Nanobody design against the antidote protein HigA

The target is the addiction module antidote protein HigA from Corynebacterium: MPAADHPVPRHPGRILLEDYLIPMRLSQYDAAKRLYAPESTVNGMVAGTEKLTWSLAKRMSAVFGKTPKFWMESQRAWDKWQLEQSGDLPAV

The starting nanobody, numbered sequentially rather than by an antibody scheme, is: QVQLQESGGGLVQAGGSLTLSCAVSGLTSSIDSVGWFRQAPGKEREFVAAIIFIIDLTYYTDSVKGRFTISRDNAKNTVFLQMNSLKPEDTAVYYCAARSEDPDGPFWYPDGYDYWGQGTQVTVSS

All structures and binding effects described here are predicted by computation, not measured.

1. How does the mutant I52M+Y59K+G105A compare with the starting nanobody, our first reference? Result: it ranks far worse. In the reference, CDR2 residue I52 rests on target A62, while Y59 lies against target R34 and Y36 and hydrogen-bonds to the R34 backbone. G105, in CDR3, only grazes target F64 and G65. The mutant has no reliable docked structure. Trading an aromatic ring for a positive charge beside an arginine is a plausible cause, though any of the replacements could contribute.

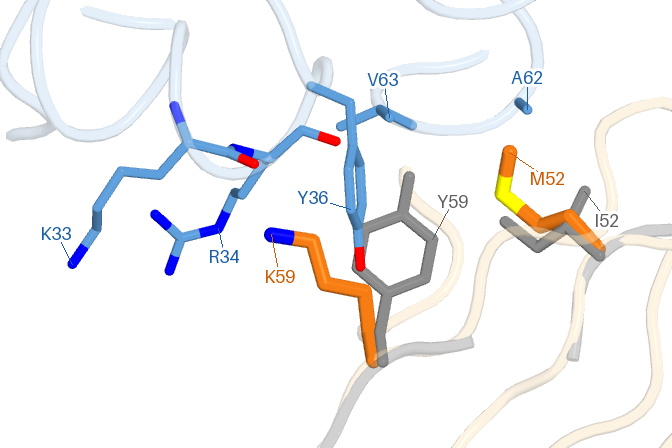
Y59K and I52M overlaid on the reference pose near target R34, Y36 and A62, with old side chains gray, new ones orange and target residues blue. Here and below, any dashes link polar atoms that lie close in one sampled model; a bond that most other predictions lack is treated as absent in the text.

2. What does L57P+D102Y+F107I do? Result: the mutant ranks far worse, and its placement on the target is uncertain. Originally, binder L57 touches target Y36 and D102 touches target T67, while F107 meets target V63 through both packing and a backbone hydrogen bond. Proline restricts the backbone and isoleucine branches close to it, so either might distort its loop, but their effects cannot be separated from that of the bulky tyrosine.

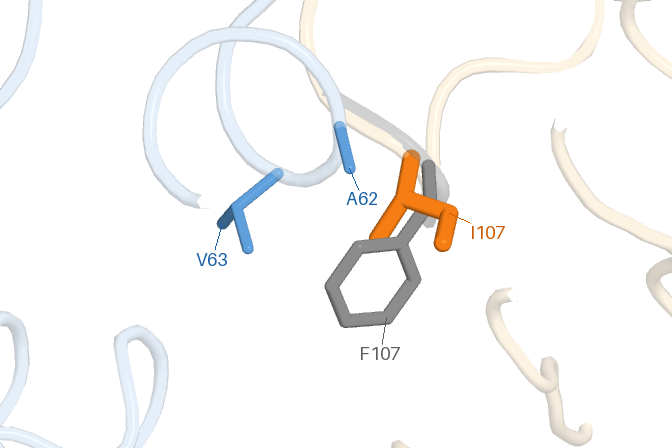
F107I beside target A62 and V63.

3. What about L57H+Y59K+E101S? Result: this also ranks far worse. No dependable binding mode emerges. The CDR2 replacements put more polar groups where leucine and tyrosine covered target Y36, whereas binder E101 only brushed target K66 and T67. Y59K is shared with mutant 1, which makes it a suspect without proving the case.

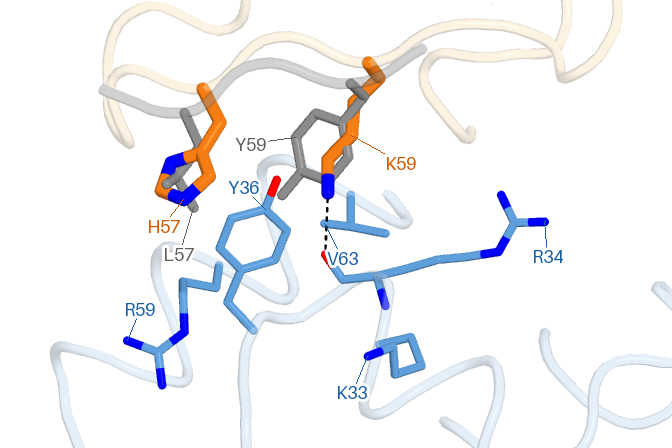
Y59K and L57H near target R34, Y36 and R59.

4. Does Y59R+R99K change the ranking? Result: yes, it is far worse, with no credible model of the complex. In the reference, R99 of CDR3 hydrogen-bonds to the backbone of target A62, and lysine keeps its charge with less reach. Arginine at binder position 59 again sets a positive charge where tyrosine met target R34, so repulsion may be a common thread.

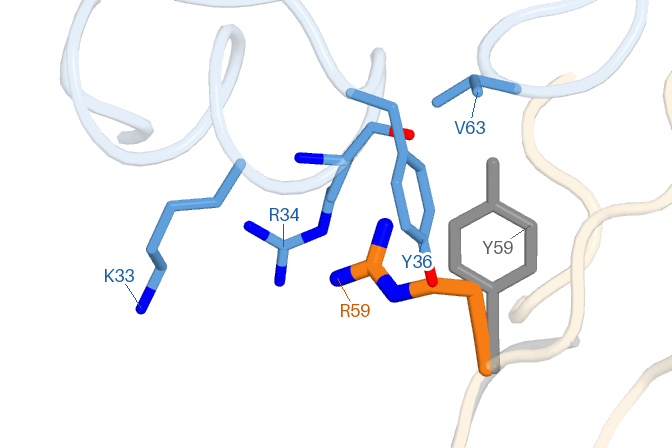
Y59R overlaid on the reference pose near target K33, R34 and Y36.

5. What happens with I55N alone? Result: the mutant ranks worse and cannot be docked with confidence. I55, in CDR2, lies against target K58, R59 and A62 on a helix. Lysine and arginine have long hydrocarbon stems beneath their charged tips, and isoleucine probably covers these better than a small polar amide can.

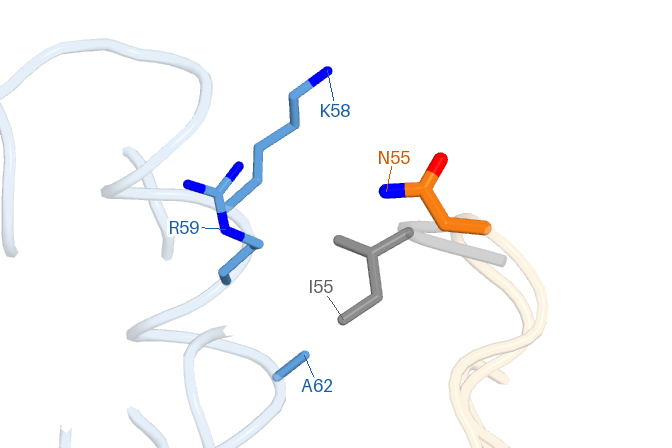
I55N beside target K58, R59 and A62.

6. How does R99Y+P106L fare? Result: far worse than the reference. Tyrosine removes the arginine that bonded to the backbone of target A62, and leucine displaces a proline nestled against target M24 and F64. The mutant's pose is unresolved, and either the lost bond or a loosened CDR3 could be responsible.

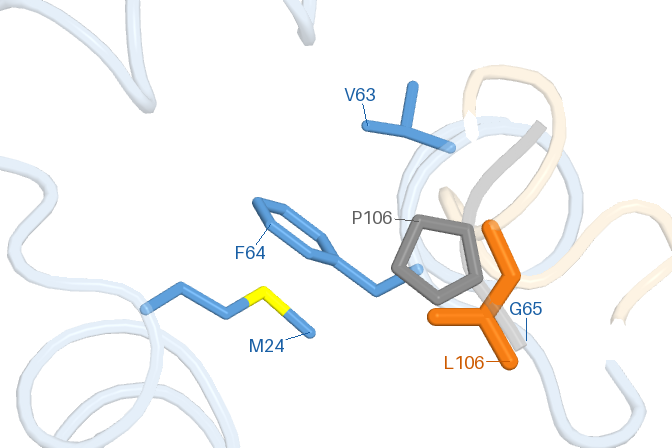
P106L overlaid on the reference pose near target M24 and F64.

7. Where does L57A+D111E land? Result: it ranks better and becomes the reference. Shortening binder L57 removes its steady contact with target Y36, and position 111 in CDR3 has no lasting contact as either acid. The contacts do not explain the gain, but a large side chain at 57 is apparently dispensable.

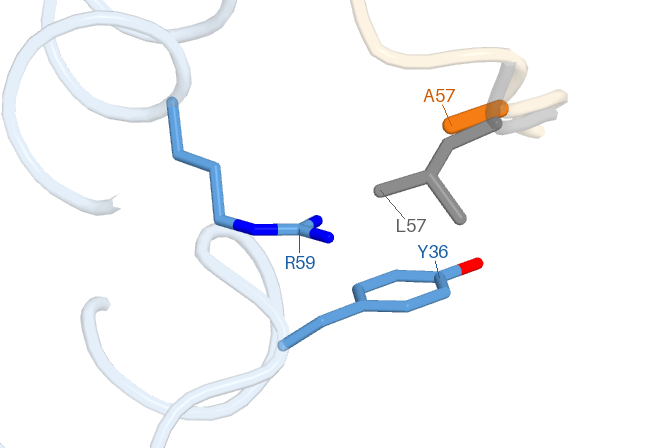
L57A beside target Y36 and R59.

8. What follows from S33A+R99K+P103S? Result: the mutant ranks about the same and is not kept. Position 33, in CDR1, stays off the target. K99 merely skims target S61 and A62, losing arginine's hydrogen bond. S103 retains the backbone bond to target K66 but gives up proline's packing against target G65, and binder D102 leaves target T67. Meanwhile, binder D104 gains a salt bridge and packing with target K66 and a hydrogen bond to target Y20. These gains may offset the losses.

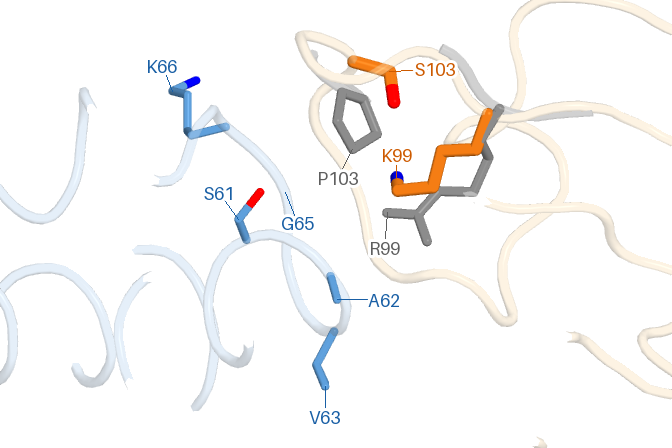
P103S and R99K near target S61, A62, G65 and K66.

9. How does I52V+I55Q+G105L compare? Result: it ranks far worse, lacking any trustworthy pose. Both binder isoleucines leaned on target A62, with I55 also reaching target R59; one is now shorter and the other polar. Leucine adds bulk where glycine grazed target F64 and G65. The outcome agrees with mutant 5 without isolating position 55.

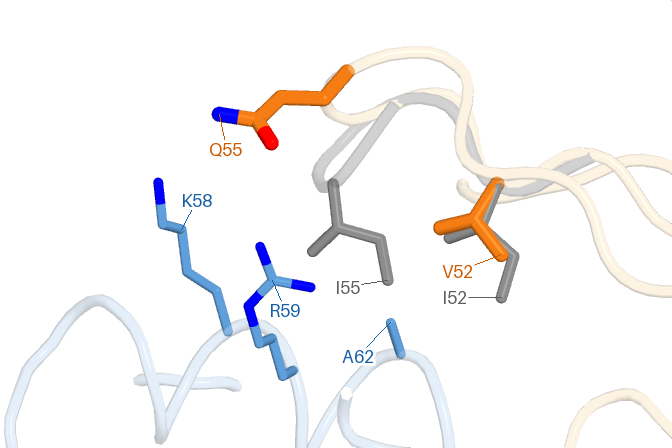
I55Q and I52V overlaid on the reference pose near target K58, R59 and A62.

10. What is the effect of I55E+R99N? Result: the ranking is far worse, and no convincing complex forms in the model. Glutamate might seem a good partner for target R59, but it sacrifices isoleucine's nonpolar contact with that residue and target A62. Asparagine is also probably too short to reach the A62 backbone as binder R99 did.

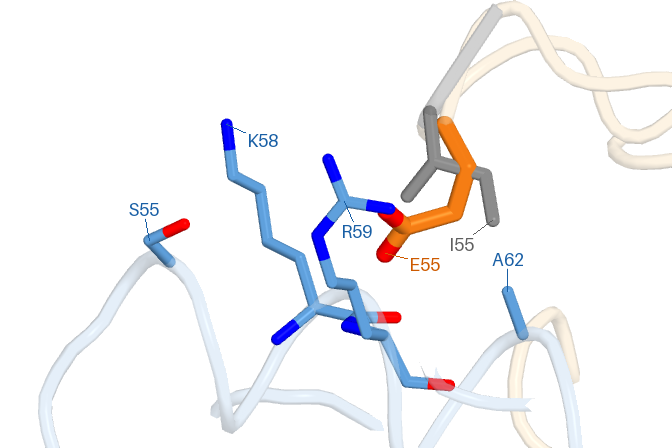
I55E overlaid on the reference pose near target K58, R59 and A62.

11. Does D32N, in CDR1, make a difference? Result: the mutant ranks better and takes over as the reference. Neither side chain touches the target consistently, so contacts offer no explanation. Removing a negative charge while keeping the shape may help the neighboring loops settle, but that is conjecture.

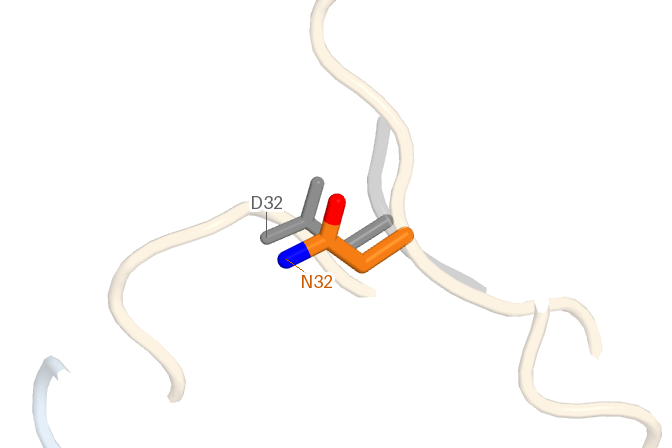
D32N, with no target residue close enough to draw.

12. What comes of S33A+I54V+Y109L? Result: it ranks better, and all three replacements are carried forward. Binder position 33 still makes no steady contact. In CDR2, I54 rested on target K58, whereas valine only brushes K58 and A62. In CDR3, Y109 lay against target M24, and leucine lets go. The thinner contacts do not account for the improvement, and no single replacement can claim it.

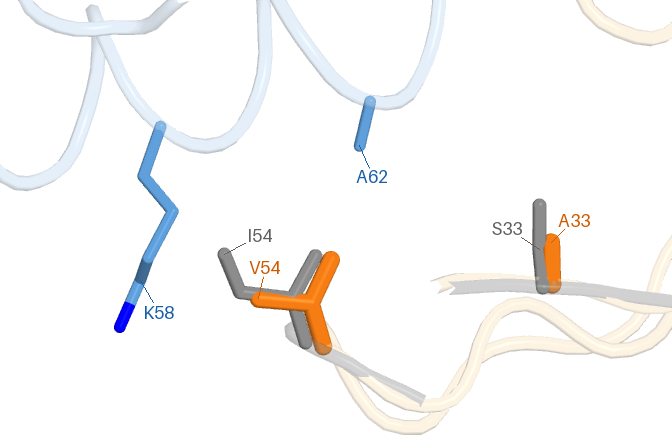
I54V and S33A, with target K58 and A62.

13. What does P103S do by itself? Result: it ranks worse. Serine keeps the backbone hydrogen bond to target K66 but loses proline's packing against target G65 and K66. As in mutant 8, binder D102 leaves target T67 while D104 engages target Y20 and K66. Here the new polar contacts, salt bridge included, seem not to repay the loss of proline's fit and rigidity.

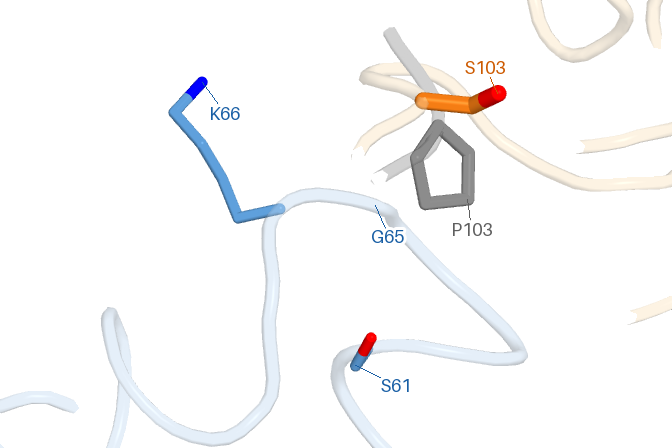
P103S near target G65 and K66.

14. How does P106Y+F107M+W108S, all in CDR3, fare? Result: the mutant ranks far worse. Y106 keeps proline's contact with target M24, adds target V63 and F64, and hydrogen-bonds to target R34. M107 preserves phenylalanine's packing and backbone bond with target V63. However, W108 spanned target L26, R34, V63 and F64, and serine holds none of them; binder I55 also slips off target A62. Losing the broad tryptophan ring is the likeliest cause, although it is not tested alone.

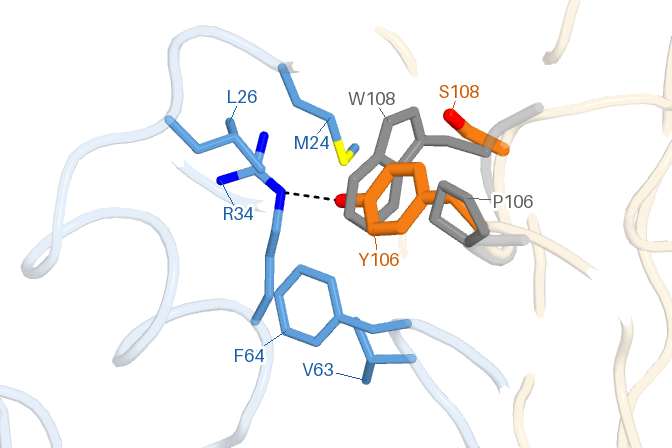
P106Y and W108S among target M24, L26, R34, V63 and F64.

15. What about I55K? Result: it ranks far worse, with no reliable placement. Lysine brings a positive charge to where isoleucine lay against target R59 and A62, close to target K58. Repulsion probably compounds the lost packing. Amide, acidic and basic replacements at binder position 55 have all appeared in poorer mutants, pointing to a need for nonpolar character.

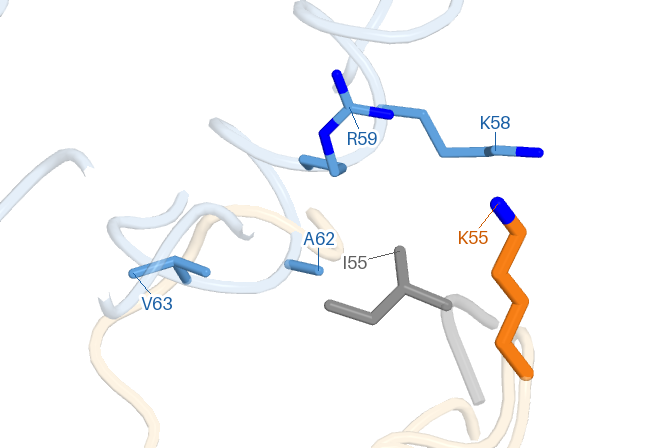
I55K overlaid on the reference pose near target K58, R59 and A62.

16. Where does R99K+P103G land? Result: far worse than the reference. K99 touches target A62 but loses arginine's hydrogen bonds to the backbone of target S61 and A62. G103 keeps its backbone bond to target K66 without proline's packing. Binder I52 and I55 both leave target A62, and D102 leaves target T67. New contacts from binder N32, E101 and D104 to target A62, P68 and Y20, respectively, do not compensate. Since mutant 8 tolerated R99K, flexible glycine or the combination may be the problem.

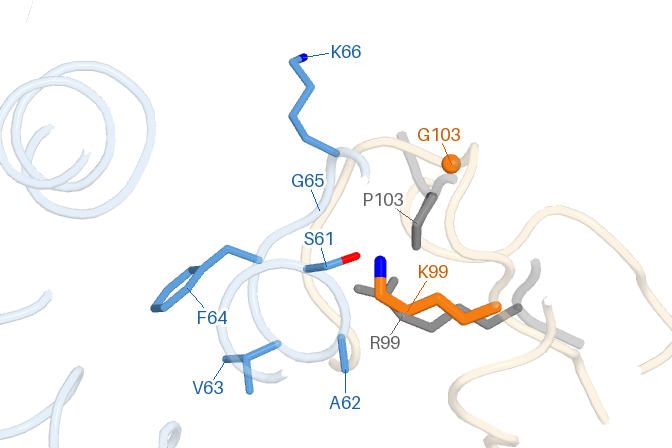
R99K and P103G near target S61, A62, G65 and K66.

17. Does D104E matter? Result: it ranks about the same, so the reference stands. Neither acid at this CDR3 position makes a steady contact. Extra length alone does not produce the salt bridge to target K66 seen with P103S, which suggests that bridge depends on loop shape.

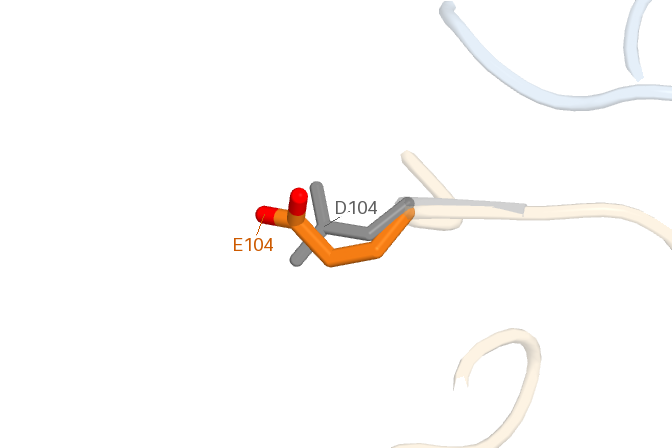
D104E, with no target residue close enough to draw.

18. What happens with P106L on its own? Result: the mutant ranks far worse and has no dependable pose. Binder P106 sits against target M24. Leucine is also nonpolar, so proline's compact shape or its restraint of the backbone is probably what counts. This replacement could by itself explain mutant 6.

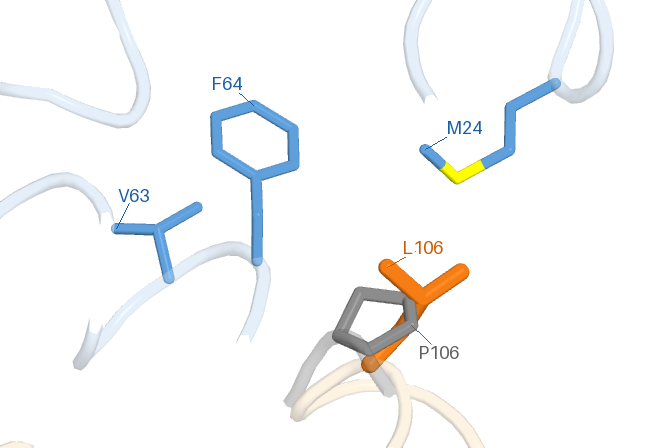
P106L near target M24, V63 and F64.

19. How does V34M+S100R compare? Result: it ranks far worse. Neither binder position, in CDR1 and CDR3 respectively, touches the target steadily before or after, so contacts leave the loss unexplained. The larger side chains may disturb the nanobody's own packing beneath its loops.

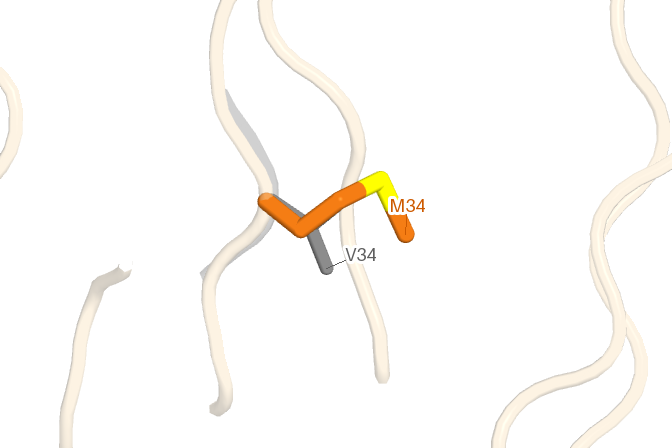
V34M, with no target residue close enough to draw.

The best design overall is mutant 12, which carries D32N+S33A+I54V+L57A+Y109L+D111E. It ranks far better than the start and has a confidently predicted interface, in which A57 does touch target Y36. Its sequence is: QVQLQESGGGLVQAGGSLTLSCAVSGLTSSINAVGWFRQAPGKEREFVAAIIFVIDATYYTDSVKGRFTISRDNAKNTVFLQMNSLKPEDTAVYYCAARSEDPDGPFWLPEGYDYWGQGTQVTVSS

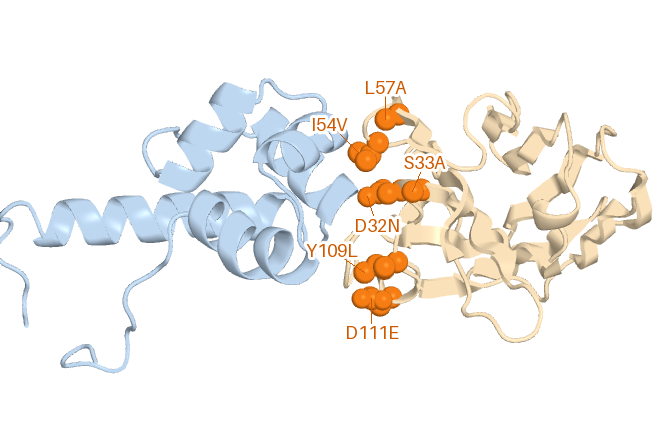
The final complex, with the target pale blue, the binder pale orange and side chains that differ from the start as orange spheres.

What does HigA want from a binder? In CDR2, the predictions favor nonpolar I52 and I55 over target A62, with I55 extending to target R59, and aromatic Y59 against target R34 and Y36, bonded to the R34 backbone. In CDR3, they favor the broad ring of W108 across target L26, R34, V63 and F64, and rigid prolines at 103, against target G65 and K66, and at 106, against target M24. Binder positions 103 and 107 supply backbone bonds to target K66 and V63, and D102 rests on target T67. R99 reaches the backbone of target S61 and A62, though lysine is tolerated in one combination. The evidence is firmest for I55, P103 and P106, each tested alone.

The predictions also favor neutral asparagine at binder position 32 and accept smaller side chains at 54, 57 and 109. They argue against polar or charged residues at 55 and against replacing either proline. Less directly, they discourage positive charge at 59, a small residue at 108, and enlarging 34 and 100 together.